# Mutating a minibinder against an Acinetobacter phosphoribosyltransferase domain-containing protein

The binder covered two neighbouring patches on its target, a phosphoribosyltransferase domain-containing protein from Acinetobacter. One was formed by two helices and a loop, and mixed polar with nonpolar side chains. The other ran from a strand into a short helix, with valines, isoleucines and a proline set among charged residues.

Target sequence, possibly a single domain of the protein: MGILVNDNKVVTFTSETEQLVNTSLDANPNHHKLNDLIVHAVFKRLYSRQGGDGNPLIYALKGQKGFSITIKECGKFNKNISTILDLLMQEKEYEVILTMPSSHKIVERFAKKIARRTSNECILLNNIFTKKTFSEVYADLKSIPLTPKNKKEVIALRRSLEKELHRNPNKIFSMKEVATKDRMFIRPLKINPTHVDKIVQIKGKSILLVDDLLASGTTLMSANNLLKDLKISDNIEAICLLGKLGNK

Starting binder, 66 residues: NDDDEEKIEMFTILSQLQDILEKKLIQVMLARKENGGKSSKAEEEEIKALKAEYQRAERLKEAISQ

Here is the predicted structure of the unmutated complex.
Amino acid sequence: MGILVNDNKVVTFTSETEQLVNTSLDANPNHHKLNDLIVHAVFKRLYSRQGGDGNPLIYALKGQKGFSITIKECGKFNKNISTILDLLMQEKEYEVILTMPSSHKIVERFAKKIARRTSNECILLNNIFTKKTFSEVYADLKSIPLTPKNKKEVIALRRSLEKELHRNPNKIFSMKEVATKDRMFIRPLKINPTHVDKIVQIKGKSILLVDDLLASGTTLMSANNLLKDLKISDNIEAICLLGKLGNK
Amino acid sequence: NDDDEEKIEMFTILSQLQDILEKKLIQVMLARKENGGKSSKAEEEEIKALKAEYQRAERLKEAISQ
């Protein structure tokens, strides 16, 4: 049903608690809507008393922050994912799968599981999107027309980036450093110039965007908006391994 | 200081140029697909030129940060 984390940060699946993650077929798959974007989630993510940081399961799967998960528990995790993916992929076909940028291979591995459960003609493309640098985000902010409503927030946000711009303008921008109220001003993704030639393969096709965790959804909405604004596709859905934080 | 502000302004201009170039490149590439996937010599040269200008802007940004 859920997960336990021991004193050594080892993650295990258990039926004894529903804390942190709900993996049951009764609660999953679960679905969210971000403006015009439907987001499917394999597992429900539950509120943590520890201040709403990332999820210990995601950290363990990435081997981050000292968290770990055994091969045996990974096997249980993979079986639950597979069962829920079989249900999701029966109802709709996608012609293209695009992964969100990640420093870890978990998103690509998850996308491969999805691709195996869809048409042999479905195209899986990694690296179509890349994250912007501080200089690129700053350039976007300078292009925002200032209104009486947004002027103070946009100017303050511009200034907050200028210190890092002096030190390292090519540093990858992180949405974790942006207050929730200011994330609406940030476009964190661009088409990866190294892979831009692949855009012709996705023109006019039904697209499934893949990410590991649905937090604010800014990354997924940025990808959706980018594809629509460039007139690449208007038939887009998303899937995450862990859904939006919720109660039970 | 004024030197730091000039660097930020140059990065901003170069990043805005790269955004324009990328959008134009994608537009040309999508138009080529509508013509059956074959491009004229002129379209191939336009794609090559847009990629080159993008890379030139990238090299300028690298030089400024050193």

Helix 1 of the binder crossed both patches, from target H166 and Y138 to target I191, V196 and V200. Helix 2 added salt bridges from binder K51 to target D197 and from binder K61 to target E136.

All structures and outcomes were computed rather than measured, with each mutation's effect inferred from the predicted interface. Each variant was made from the best design so far, called the parent.

## 1. F11L, M29K and L30F

This variant was predicted to bind the target far worse than the starting design. All three mutations lay in helix 1, where F11 had rested against target S135 and P169, M29 against V196, D197 and V200, and L30 against I199 and K203. The variant could not be placed reliably on the target. A charge beside the valines or crowding by the new ring might have been responsible, but the mutations could not be separated. None was kept.

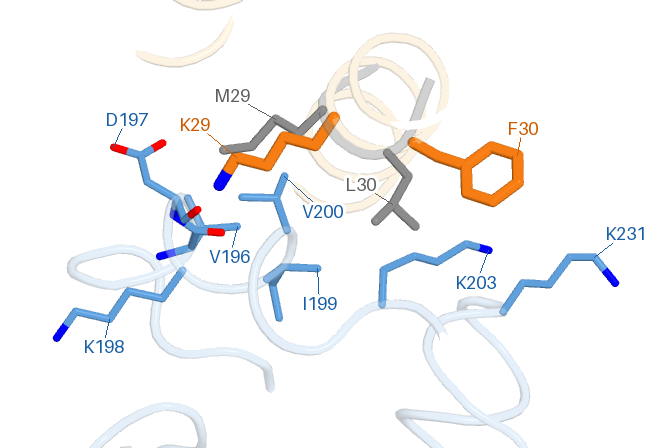
L30F and M29K overlaid on the parent's pose near target V196, I199, V200 and K203, with old side chains gray, new ones orange and target residues blue. The close-ups each come from a single predicted structure, whose polar contacts are dashed; a bond that most other predictions lack is treated as absent in the text.

## 2. M29I, E53G and S65A

Versus the parent, this variant was predicted to be the stronger binder. I29 kept the contact with target V196 and exchanged D197 and V200 for I199. In helix 2, position 53 made no consistent contact before or after, while A65 settled against target P169, where serine had only grazed N170. Binder D4 also gained a hydrogen bond to target H166 and binder I26 reached target I199, although binder I8 lost its contact with H166.

Better nonpolar packing was a plausible cause, but no single mutation could take the credit. All three were carried forward.

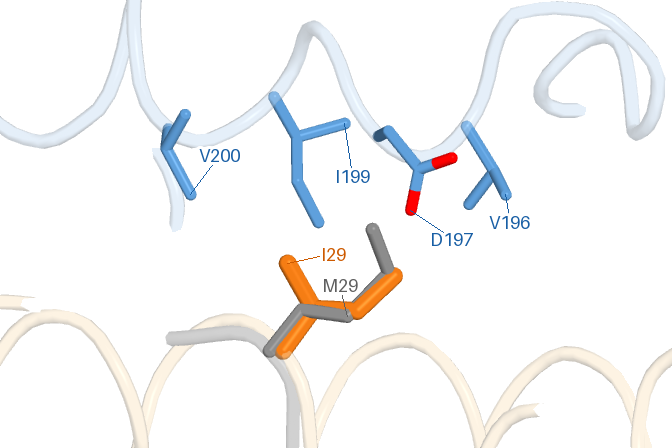
M29I beside target V196, D197, I199 and V200.

## 3. I29K

I29K amounted to a large predicted setback. The isoleucine had lain against target V196 and I199, and with lysine no dependable binding pose emerged. Covering a charged amine with nonpolar groups strips away its water without compensation, which probably explained the loss. It also suggested that lysine here could have been enough to undo variant 1. The parent kept I29.

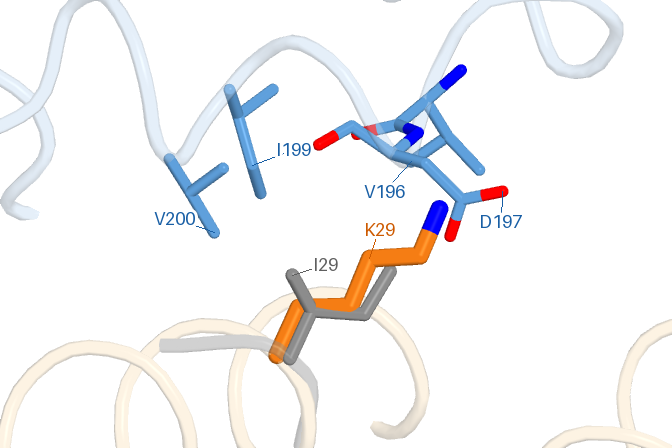
I29K overlaid on the parent's pose, with target V196, D197, I199 and V200.

## 4. F11L

For F11L alone, the predicted outcome was a gain of affinity. Leucine stayed against target P169 but no longer reached S135. Nearby, binder I8 regained target H166 and left target E162, while binder D4 lost its hydrogen bond to H166. The smaller side chain may have let this end of helix 1 sit more comfortably, though the contacts gave no clear explanation. F11L, discarded earlier with its two companions, joined the parent.

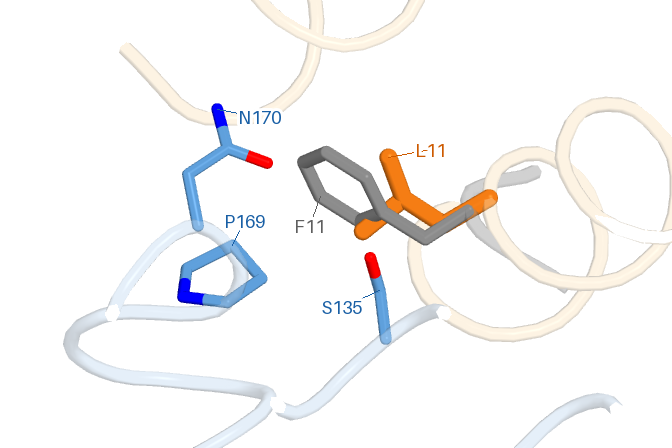
F11L beside target S135, P169 and N170.

## 5. E62N

Looking at E62N, the computed binding verdict was neutral. Near the end of helix 2, glutamate had only brushed target N170, whereas asparagine formed a hydrogen bond with it. Such a bond at the edge of an interface competes with water and may add little. The parent was unchanged.

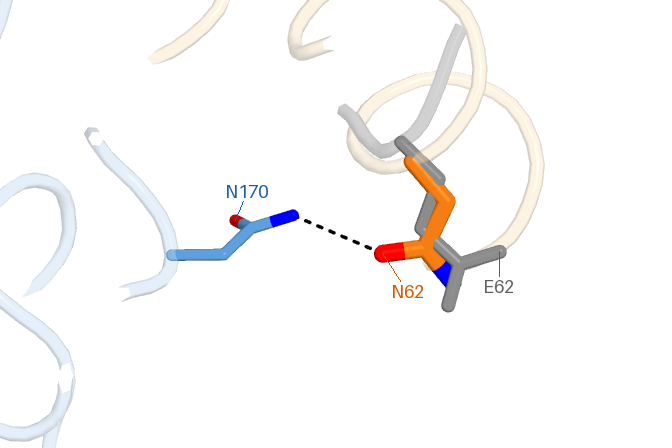
E62N beside target N170.

## 6. E5D, Y54I and E62Q

As modelled, this variant bound the target far worse. Binder Y54 in helix 2 had hydrogen-bonded to target K190 and leaned on P193, while binder E5 and E62 had scarcely reached target H166 and N170, respectively. The new pose was too uncertain to interpret. Y54I was the likeliest cause, since it replaced a well-engaged ring with a shorter, branched side chain, but it was not tested alone. All three mutations were dropped.

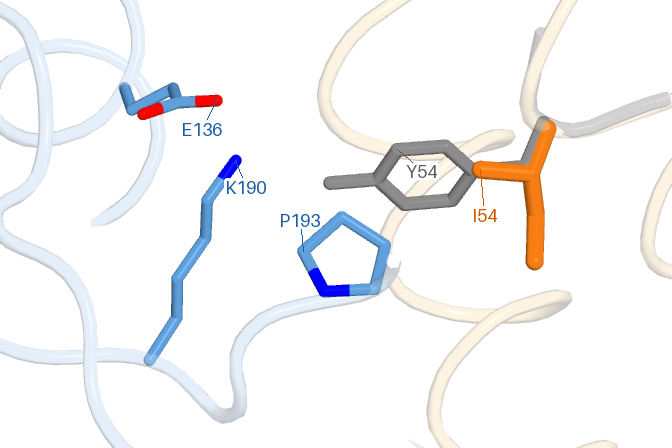
Y54I overlaid on the parent's pose, with target E136, K190 and P193.

## 7. E5K, S15L and K33F

Compared with the parent, this variant was expected to be the weaker binder. In helix 1, S15 had touched only target E136, and leucine spread across S135, E136 and A139. F33 still lay against target V200 and K203 but could not make lysine's hydrogen bond to the V200 backbone. K5 had no lasting contact.

Binder I8 and L11 lost target Y138 and P169, respectively. Binder D19 came near the similarly charged target D140, although a like pairing of binder E58 with target E136 disappeared. Extra bulk at position 15 may have shifted the helix, but the cause was not isolated. The parent was retained.

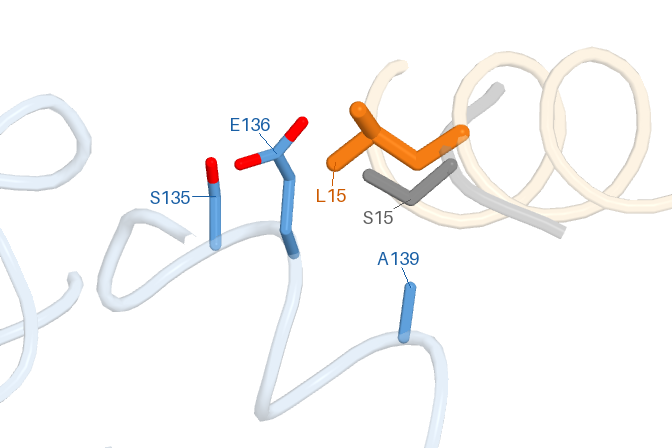
S15L beside target S135, E136 and A139.

## 8. I29K

In summary, I29K on the parent now carrying L11 was again a large predicted setback. Packing against target V196 and I199 gave way to a complex with no trustworthy pose. The improvement at position 11 apparently could not offset a charge on the other patch, and I29 stayed.

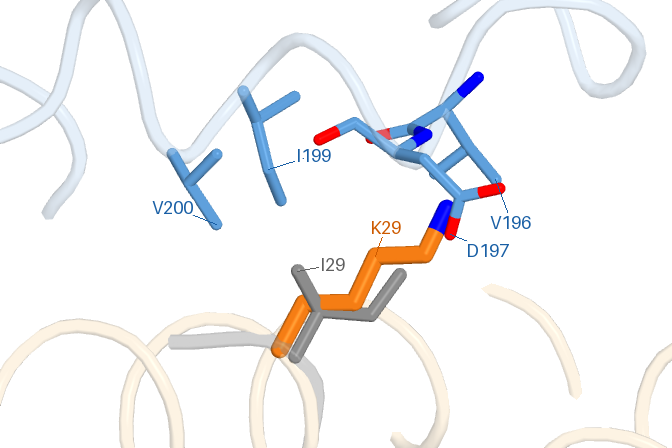
I29K superimposed on the parent's pose near target V196, D197, I199 and V200.

## 9. L30G

The predicted outcome of L30G was a large loss of affinity. Leucine had covered target I199 and K203, while glycine made only glancing contact with K203. Its helix 1 neighbours suffered too: I26 lost target V196, I29 lost target I199, and K33 lost its hydrogen bond to the target V200 backbone. The leucine seemed to seat this whole stretch, and glycine's flexibility may also have weakened the helix. L30 was kept.

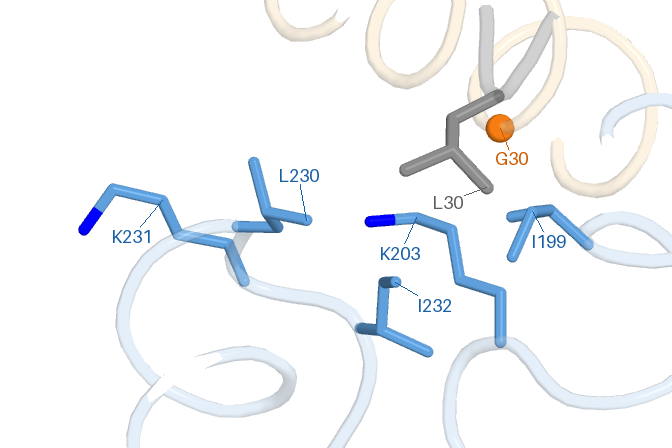
L30G with target I199, K203, L230, K231 and I232.

## 10. R32K

For R32K, the modelled binding verdict was neutral. The helix 1 arginine had only skimmed target D197, and lysine made no persistent contact. With the charge preserved and so little contact at stake, there was probably little to lose. The mutation was not carried forward.

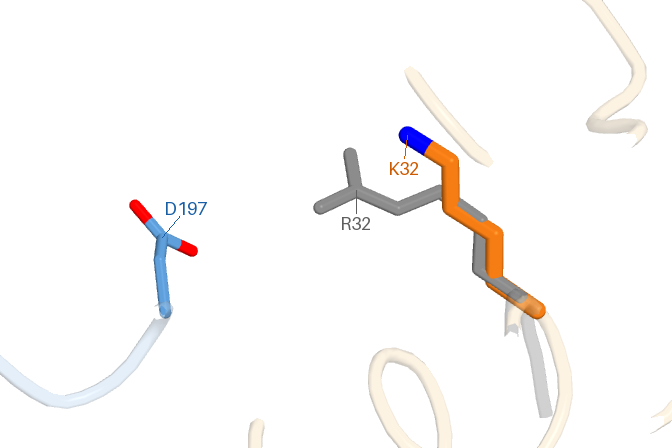
R32K with target D197.

## 11. K51R

The K51R variant was predicted to bind the target about as well as the parent. Both side chains formed a salt bridge from helix 2 to target D197, suggesting that either positive group could serve there. The parent kept K51.

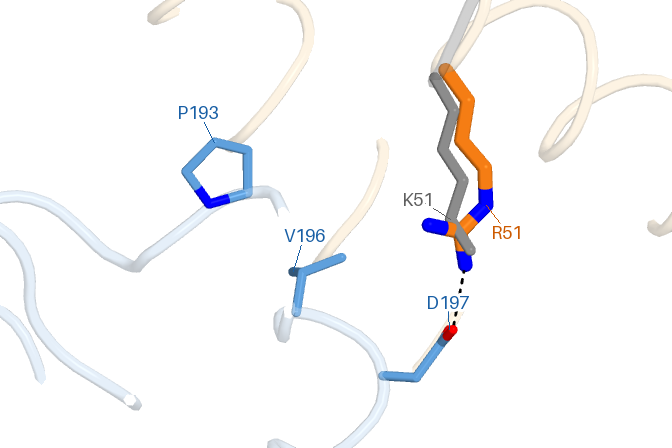
K51R beside target P193, V196 and D197.

## 12. E5K, K33N and Y54F

Versus the parent, this variant was computed to be about an equally good binder. K5 gave up a marginal contact with target H166. N33 still touched target V200 but lost the backbone hydrogen bond and the contact with K203. F54 stayed against target P193 without tyrosine's bond to K190.

Unless the mutations offset one another, neither hydrogen bond was essential. This added to the suspicion that the lost ring had mattered in variant 6 and that E5K had not driven variant 7. The parent remained as it was.

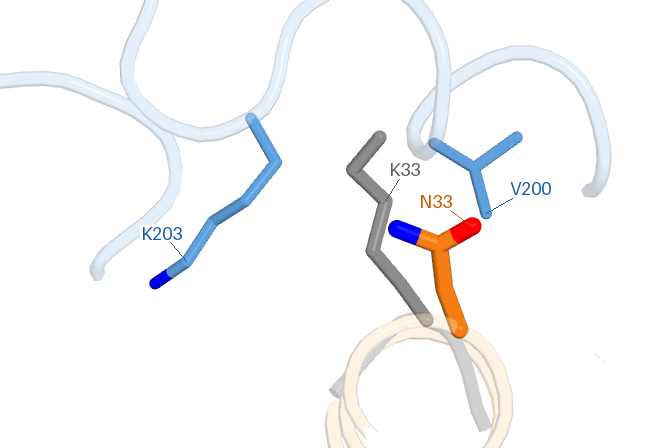
K33N beside target V200 and K203.

## 13. T12M

T12M came out as a predicted setback. Threonine had sat against target A139 and K142, and methionine added Y138. Elsewhere on helix 1, however, D4 came off target H166, I8 came off target Y138, and Q16 lost its hydrogen bond to target S143. The longer side chain appeared to gain its contact at its neighbours' expense, and T12 was retained.

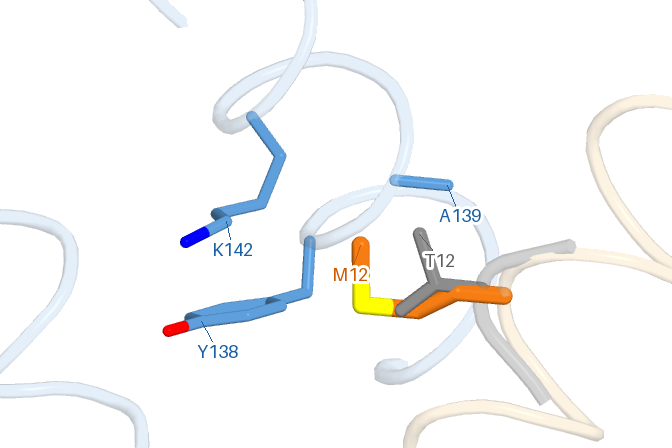
T12M beside target Y138, A139 and K142.

## 14. E62I

For E62I, the prediction was essentially no change in affinity. Isoleucine, like glutamate, hardly reached target N170. Acidic, neutral polar and nonpolar side chains had now fared alike here, as expected of a peripheral position. The parent kept E62.

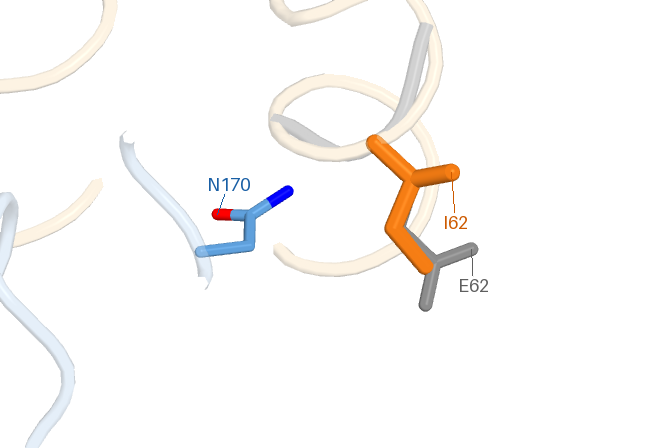
E62I with target N170.

## 15. E22M

Looking at E22M, the predicted binding verdict was favorable. In the middle of helix 1, glutamate had touched target I191 and hydrogen-bonded to its backbone. Methionine gave up that bond but lay across I191, P193 and V196, a nonpolar surface that probably suited a flexible, uncharged chain better than a carboxylate.

Binder L11 also gained contact with target S135. The improvement came even though binder Y54 lost its bond to target K190 and binder D19 approached target D140. This variant became the parent.

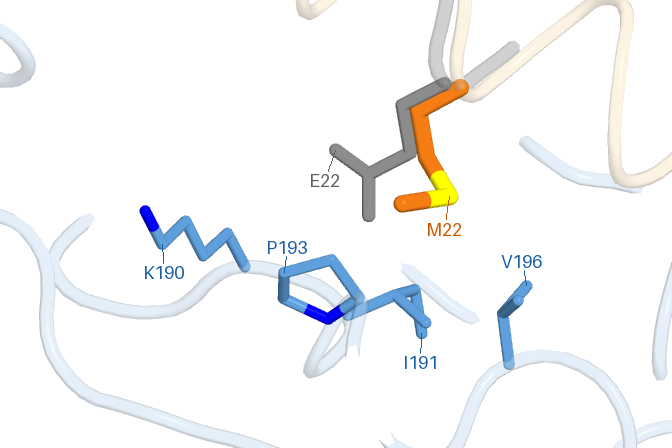
E22M beside target K190, I191, P193 and V196.

## 16. I29K

With M22 in place, the I29K variant was still predicted to bind far worse. In this parent I29 touched only target V196, yet lysine once more left the binder without a credible pose. The penalty may therefore have owed more to the added charge than to the packing removed. The mutation was discarded.

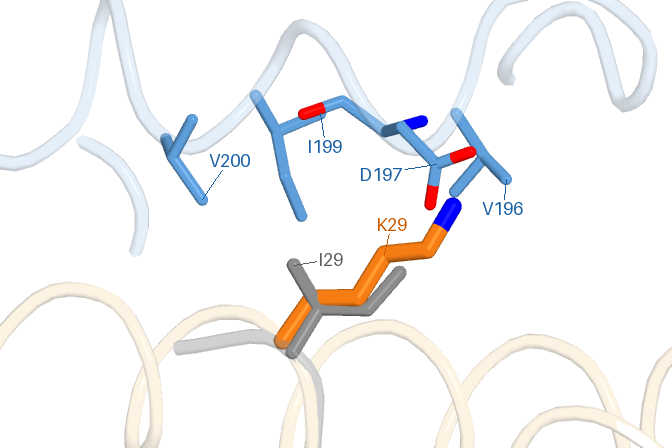
I29K laid over the parent's pose beside target V196, D197, I199 and V200.

## The final design

The best design was variant 15, which carried F11L, E22M, M29I, E53G and S65A. Its interface was modelled with confidence, and it was predicted to bind far better than the starting design.

Final sequence: NDDDEEKIEMLTILSQLQDILMKKLIQVILARKENGGKSSKAEEEEIKALKAGYQRAERLKEAIAQ

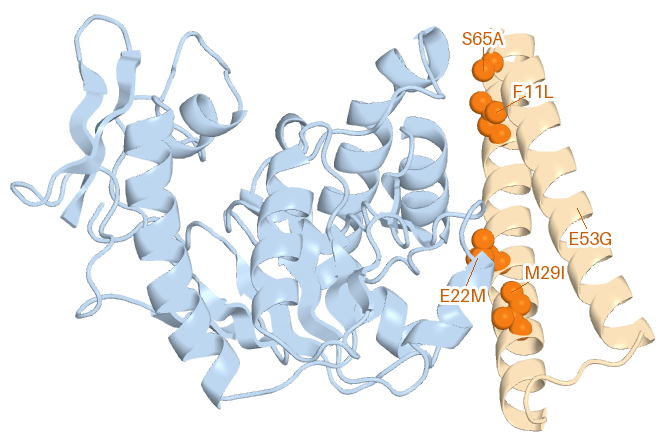
The whole final complex, with the target pale blue, the binder pale orange and side chains that differ from the start as orange spheres.

## What this target wants from a binder

The predictions favored a nonpolar stripe on binder helix 1, made of M22, L25, I26, I29 and L30, laid over target I191, P193, V196 and I199. Methionine outperformed glutamate at 22, isoleucine served well at 29, and the leucine at 30 appeared to anchor its neighbours. On the other patch, they favored leucine over phenylalanine at binder position 11, against target P169, and a small side chain at 12 and possibly 15.

On helix 2, the results were consistent with a positive residue at 51 facing target D197 and an aromatic ring at 54 against target P193, although the ring's role was never isolated. Binder position 62 tolerated varied chemistry, position 32 accepted a conservative swap, and individual hydrogen bonds seemed to count for less than nonpolar fit.

The clearest things to avoid, according to the predictions, were lysine at binder position 29 and glycine at 30, followed by the added bulk of methionine at 12.